Mutating a minibinder against a bacterial archease domain

The surface this binder covers on its target, a bacterial archease domain-containing protein, consists of one face of a helix and a neighbouring strand with its flanking loops. The binder has 74 residues and meets this surface mainly through its third helix and the loop before it.

Target sequence: MKFQYFPHTADIRMKVEGSSFMEIMVAGILGMANILKEDICNSEDSFEIKSNIVLKATDQTCLLIDFLSEVLSHSYLEKSIYCKVNFIKLTATDIIADIYGKKTIGFDEEIKAVTYHEAEVVKTNGNTWETFIIFDI

Starting binder: MKMTLKEIIEEILKALREMKGPDNEDEKEFIEILEKVIDDEGVPKQFIRVKLNQFIYKNRFAEKALKKFLRLLR

Structure prediction before any mutation:
């Protein structure tokens, strides 16, 4: 009779697709929100929580990951989940945005990090934008 | 004998200040965030965990010195 433990990695691998860089940013927020609490963004409820985000990054991939990381940090700080974004400025390297969400009593899953693993924002021949995003759980 | 969140942040700050490396804006920004929130009892450990992970991912040289704090912030 014996017990043996092995190293275990808990990750969620998400793909986002859209017709623009803005659309994959929105898809990223909605996908992350659904991990934090299933279906929370599917309601027609009002979003009483608002936060402002100002970010700069070296390229679009870093900007996306840094943006999701910032939204995640706000979710913990405000005990809230963000479902909507209004981009005041969005370039390949700069974001000024308002994010909107609602308070939650808890999360279905905690996300420890939005990682850079496998992230590469690309525009395909059909004008489709895509990337993978790996969350550390 | 559990460390408080404030004590964990103090140790992170100590480790950041003791690291020998080139000046970088990521480290400066992270120190400023930690200094702003260290006395704020409303800030949850998950916020600090996200910021620490983000810093380590951008600054792999710091992983060895800072990785232990991720365990304390679980």
């Amino acid at each position: 009779m014996k017990f043996q433990y092995f190293p275990h990695t808990a990750d969620i691998r998400m793909k986002v697709e859209g017709s623009s860089f803005m659309e994959i940013m929105v898809a990223g927020i909605l996908g992350m929100a659904n991990i934090l609490k299933e279906d929370i963004c599917n309601s027609e409820d009002s979003f009483e929580i608002k936060s402002n985000i100002v970010l700069k990054a070296t390229d679009q991939t870093c900007l996306l990951i840094d943006f999701l990381s910032e939204v995640l940090s706000h979710s913990y700080l405000e005990k809230s989940i963000y479902c909507k974004v209004n981009f005041i400025k969005l370039t390949a390297t700069d974001i000024i945005a308002d994010i909107y969400g609602k308070k939650t009593i808890g999360f279905d899953e905690e996300i420890k990090a939005v990682t850079y693993h496998e992230a590469e924002v690309v525009k395909t021949n059909g004008n489709t934008w895509e990337t993978f995003i790996i969350f550390d759980i | 004998m559990k460390m408080t969140l404030k004590e964990i942040i103090e140790e992170i700050l100590k480790a950041l200040r003791e690291m020998k490396g080139p000046d970088n804006e990521d480290e400066k920004e992270f120190i400023e965030i930690l200094e702003k929130v260290i006395d704020d009892e409303g800030v949850p450990k998950q916020f600090i965990r996200v910021k620490l992970n983000q810093f380590i991912y951008k600054n792999r040289f710091a992983e060895k010195a800072l990785k232990k704090f991720l365990r304390l912030l679980r």

All structures and binding effects here are computed, and none is measured. Each mutant is made from, and compared with, the template, meaning the best binder so far.

Imagine a binder that differs from the template only by Q46W+R49F. How would its affinity compare? It is predicted to be far lower. In the template's third helix, Q46 rests against target Y76 and hydrogen-bonds to target E110, while R49 lies along target K112. The mutant cannot be placed reliably on the target. Large aromatic rings may suit this charged edge poorly, though neither mutation can be blamed individually.

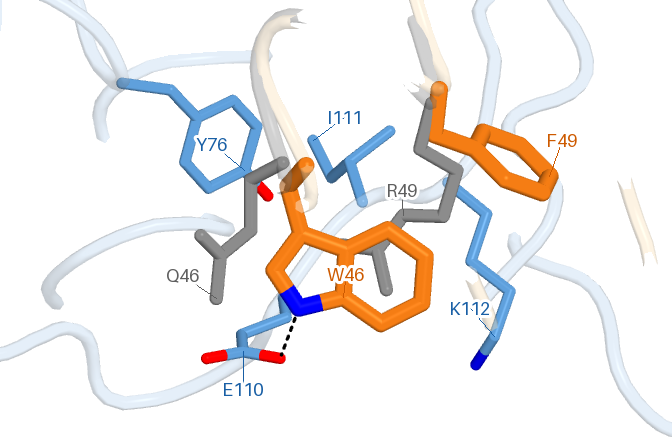
Q46W+R49F near target Y76, E110 and K112, with old side chains gray, new ones orange and target residues blue. These views use one predicted model apiece and draw its polar contacts as dashes; a bond that most other predictions lack is treated as absent in the text.

Does P44F improve or worsen binding? It is predicted to worsen it greatly. Binder P44, in the loop before the third helix, sits against target Y76 and L77, and with phenylalanine no dependable binding arrangement emerges. Proline is compact and restricts the backbone, so the mutation may both loosen the loop and crowd the contact.

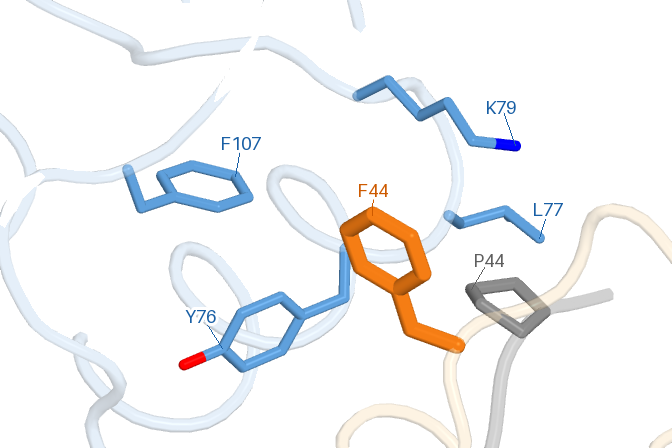
P44F beside target Y76, L77 and K79.

Does F47L+V50F make the association less stable? Yes, the modelled association is much less stable. Both binder residues face the target helix, F47 touching S73 and L77, and V50 touching L72, S73 and Y76. The mutant's position on the target is uncertain. Both sites stay hydrophobic, which suggests that the distribution of bulk matters too.

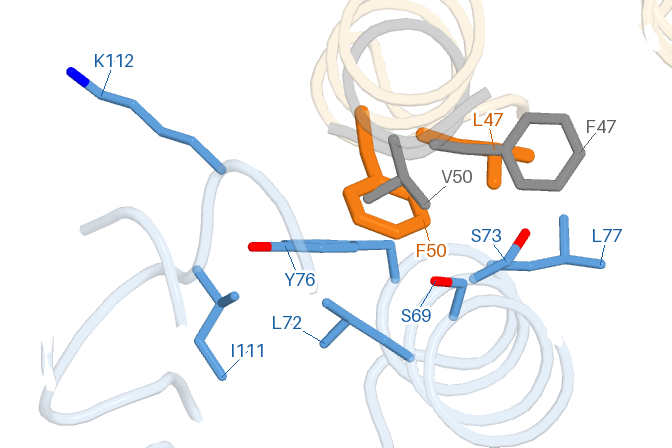
F47L+V50F facing target L72, S73, Y76 and L77.

Is F47W+Y57F predicted to be the better binder? No, it is predicted to be worse. Binder W47 meets the same target residues as F47, S73 and L77. Farther along the helix, Y57 touches target T115 and Y116, whereas F57 keeps only Y116. The cost could come from that lost contact, from the larger ring at 47, or from both.

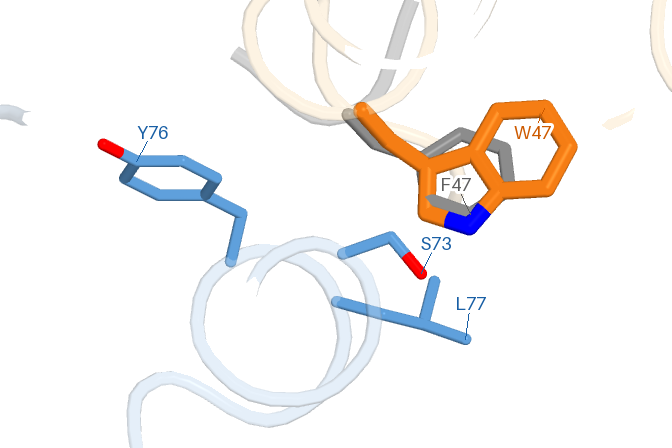
F47W beside target S73, Y76 and L77.

Is Q54H affinity-enhancing, affinity-reducing or neutral? It is predicted to enhance affinity. Binder Q54, in the third helix, only grazes target D66 and S69. Histidine hydrogen-bonds to D66 and settles against S69, so a fairly rigid polar ring appears to fit better than a flexible amide. Q54H joins the template.

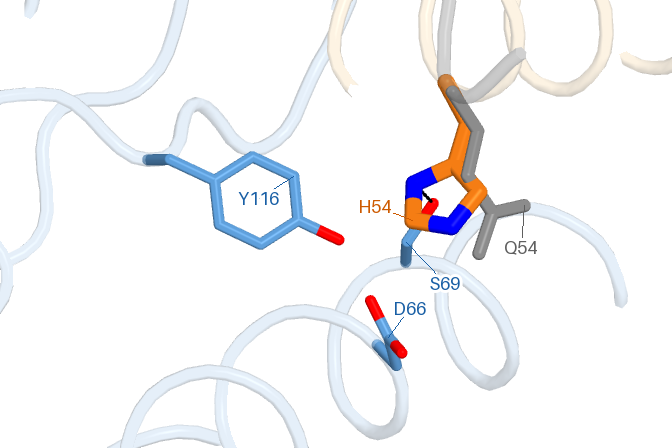
Q54H near target D66, S69 and Y116.

How would affinity compare if the only change were Q46E? It is expected to be lower. Binder E46 still touches target Y76, but the hydrogen bond to target E110 gives way to a close approach of negative charges. Glutamate has nearly the shape of glutamine, so repulsion and the missing hydrogen-bond donor are the likely causes.

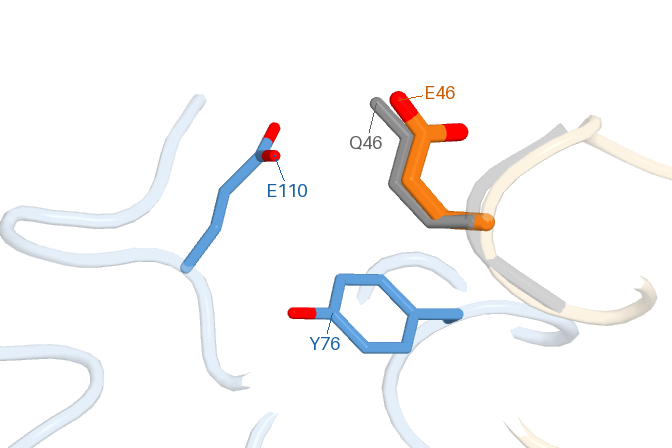
Q46E beside target Y76 and E110.

Does Q46R+K51R help or hurt binding? It hurts badly in the prediction. In the template, Q46 bonds to target E110, and K51 forms a salt bridge with target E70 while touching S73. Arginine could in principle pair with either glutamate, yet the mutant finds no trustworthy placement. Complementary charge seems insufficient, and the contacts do not reveal which mutation is responsible.

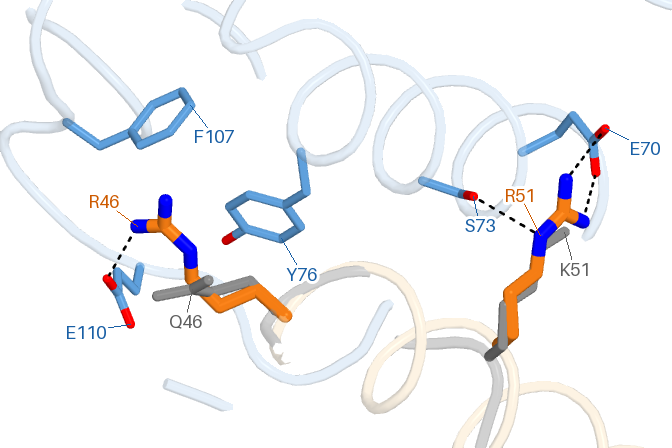
Q46R+K51R near target E70, S73, Y76 and E110.

Does N53L+Y57Q destabilise the association? No, it is predicted to become more stable. Binder N53 hydrogen-bonds to the backbone of target K112 and touches A113; leucine gives up the bond and lies against both residues. Binder Y57 rests on target A113, T115 and Y116. Glutamine keeps the T115 and Y116 contacts and adds hydrogen bonds to the backbone of V114 and Y116. An amide suits exposed backbone, and leucine suits the carbon parts of the side chains nearby, but their shares of the gain cannot be separated. Both mutations enter the template.

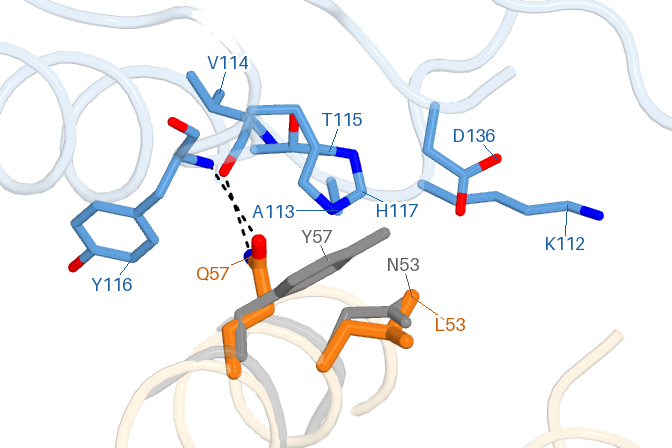
N53L+Y57Q along target K112, A113, V114, T115 and Y116.

Is Q46E+H54N the better binder in the prediction? No, it is far worse. Binder E46 again faces the like charge of target E110. Template H54 now hydrogen-bonds to target D66 and S69 and nestles against them and Y116, while the shorter asparagine scarcely reaches any of them. The mutant thus loses polar contacts at both ends of the site.

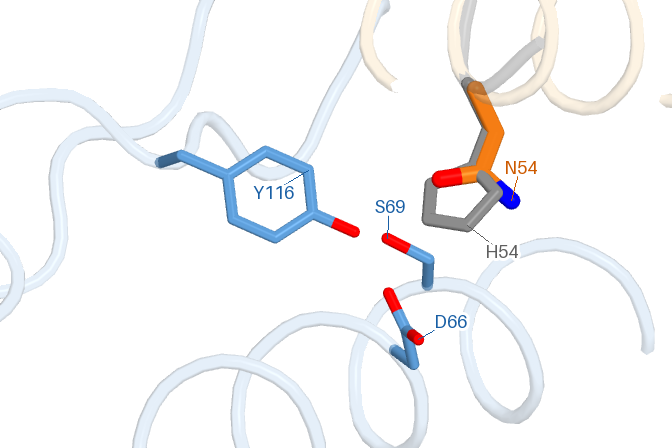
H54N near target D66, S69 and Y116.

Which category fits Q46E+A65R: enhancing, reducing or neutral? It is predicted to reduce affinity sharply. Binder E46 loses the hydrogen bond to target E110 and brings a negative charge close to it. Binder position 65, in the fourth helix, has no lasting target contact as alanine or arginine. Binder H54 also shifts, losing its bond to target S69 and trading its packing against Y116 for a hydrogen bond. The drop exceeds that of Q46E alone, but the template has changed since then, so A65R is not necessarily the cause.

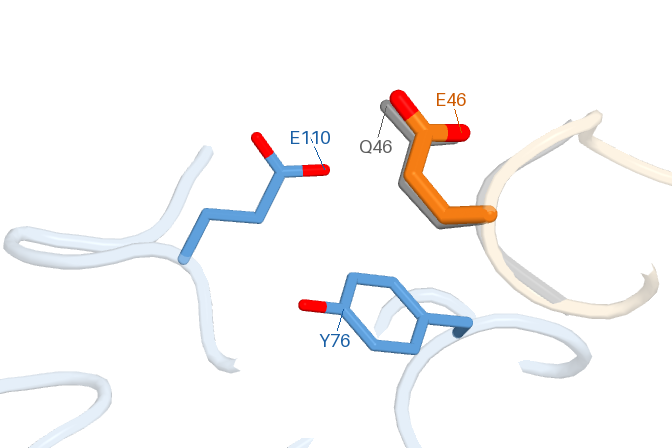
Q46E with target Y76 and E110.

Suppose the template carries G42E+H54N. How does its affinity compare? The computed affinity is lower. Binder G42, in the loop, only brushes target K79, and E42 gains a hydrogen bond to it that involves backbone. N54, however, loses the histidine's hydrogen bonds to target D66 and S69. Whatever the new loop contact offers, it appears too little to compensate.

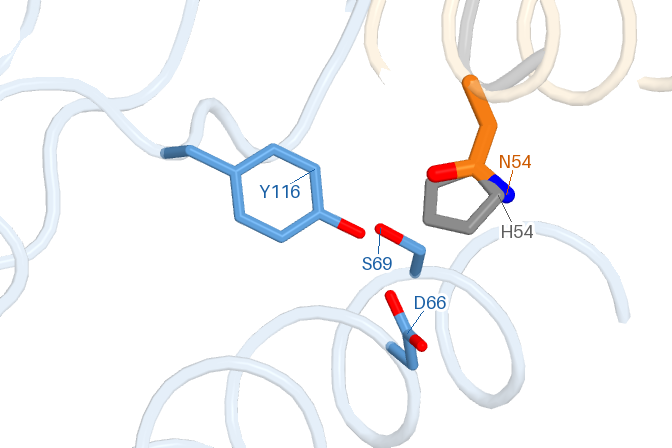
H54N facing target D66, S69 and Y116.

Does E27V+H54N improve binding or worsen it? The prediction is that it worsens it. Binder position 27, in the second helix, makes no consistent target contact before or after. N54 keeps only a faint touch on target S69, so losing the histidine's contacts is the simpler explanation.

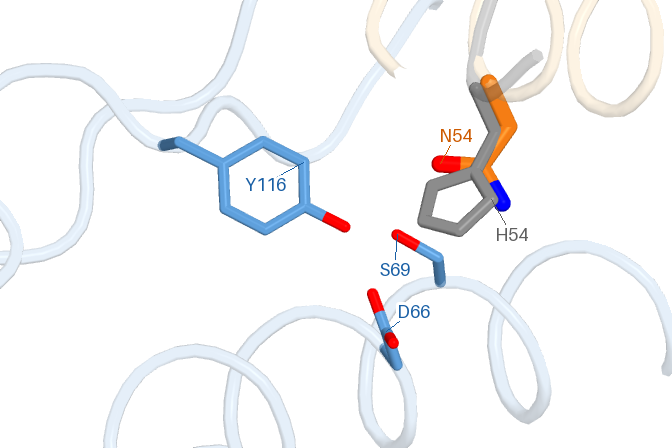
H54N beside target D66, S69 and Y116.

Does H54N alone make the association less stable? Yes, it is predicted to. Binder N54 makes only glancing contact with target D66, S69 and Y116, and the hydrogen bonds disappear. This isolates the mutation and shows that it can account for a decline without any partner. Since the longer glutamine also does less well here, the ring's shape probably matters as well as its reach.

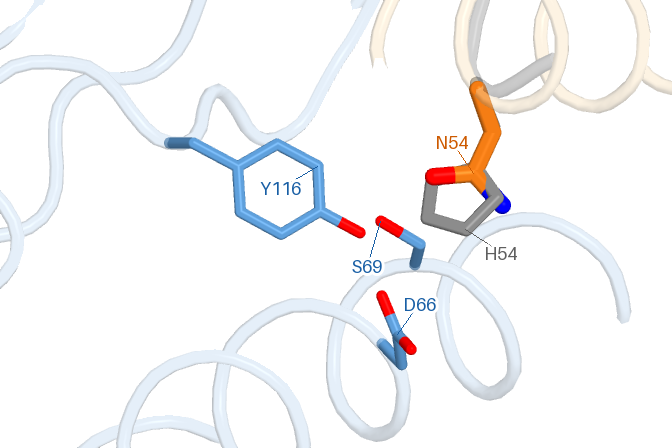
H54N with target D66, S69 and Y116.

Is H54N+K58R predicted to beat the template? No, it is predicted to be worse. Binder K58, in the third helix, forms a salt bridge with target D66 and touches Y116, and arginine does the same. N54 again fails to engage D66 and S69, and the outcome resembles that of H54N alone.

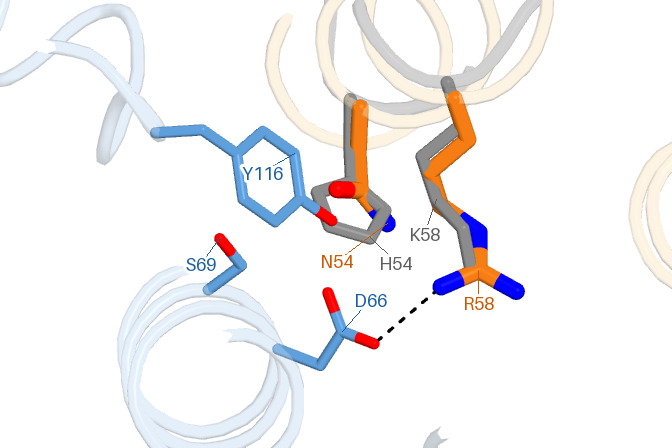
H54N+K58R near target D66, S69 and Y116.

Should V50I be classed as enhancing, reducing or neutral? It is predicted to be strongly affinity-reducing. Isoleucine keeps the valine's contacts with target L72, S73 and Y76 and also reaches K112. Elsewhere, binder R49 loses its salt bridge with target E110, and binder Q57 loses its bond to the backbone of target Y116. The extra carbon may wedge the binder helix out of position, so that a local contact is gained at the expense of others.

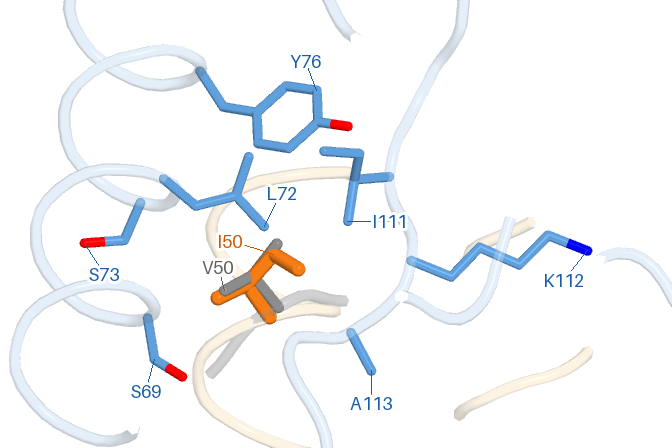
V50I among target L72, S73, Y76 and K112.

Picture the template with only K51G changed. What happens to affinity? It is predicted to fall steeply. Binder K51 forms a salt bridge with target E70, and with glycine the complex can no longer be modelled with confidence. Glycine removes the charge and also tends to destabilise helices, so either effect could contribute.

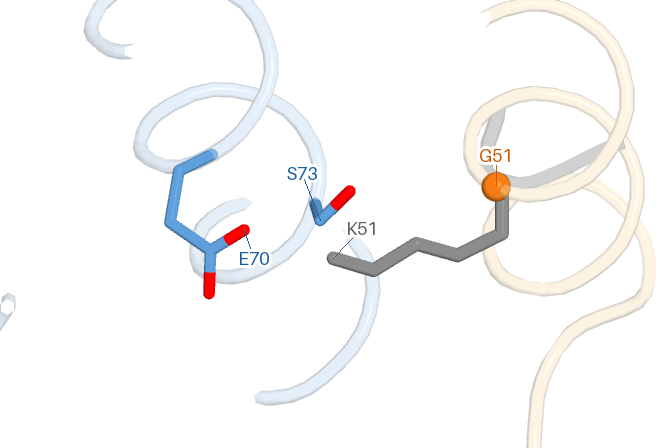
K51G near target E70 and S73.

Does K58R by itself improve or worsen binding? Neither; it looks neutral in the prediction. Binder R58 preserves the salt bridge with target D66 and the contact with Y116, suggesting that either long, positive side chain serves. The template keeps K58.

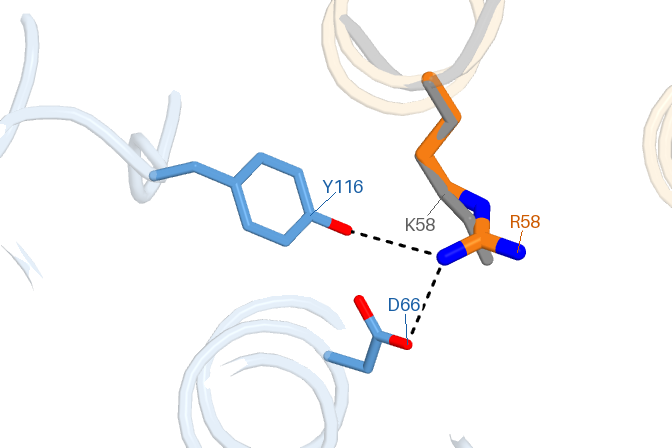
K58R beside target D66 and Y116.

The best design overall carries N53L+Q54H+Y57Q. It is predicted to bind far better than the starting binder, and its interface is modelled with confidence.

Final binder: MKMTLKEIIEEILKALREMKGPDNEDEKEFIEILEKVIDDEGVPKQFIRVKLLHFIQKNRFAEKALKKFLRLLR

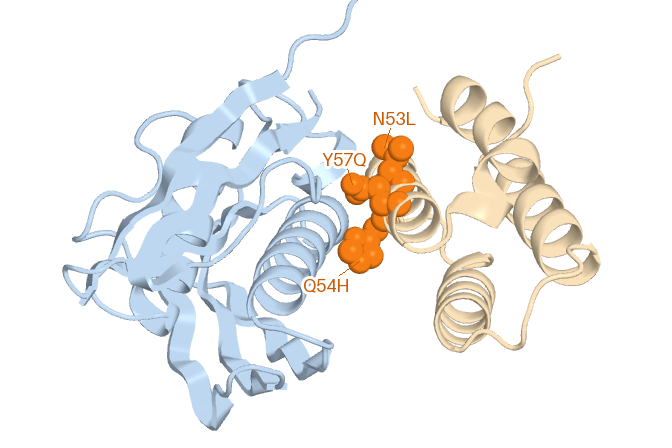
The final complex, with the target pale blue, the binder pale orange and side chains that differ from the start as orange spheres.

Against the target's L72, S73, Y76 and L77, the predictions favor closely fitted nonpolar side chains: binder V43, P44, F47 and V50. Extra bulk at 44 or 50 is best avoided, even a change as small as valine to isoleucine, and neither mutant that replaces F47 matches its template.

Around this patch, the predictions favor well-placed partners for the target's acidic residues. Binder Q46 donates a hydrogen bond to E110, with R49 supplying a salt bridge, and a negative charge at 46 should be avoided. Target E70 pairs with binder K51, where glycine fares badly, and target D66 accepts lysine or arginine at 58. Against D66 and S69, histidine at 54 is preferred to either amide. Along target K112 to Y116, the favored pair is a nonpolar leucine at 53 and a glutamine at 57 that bonds to the target's backbone.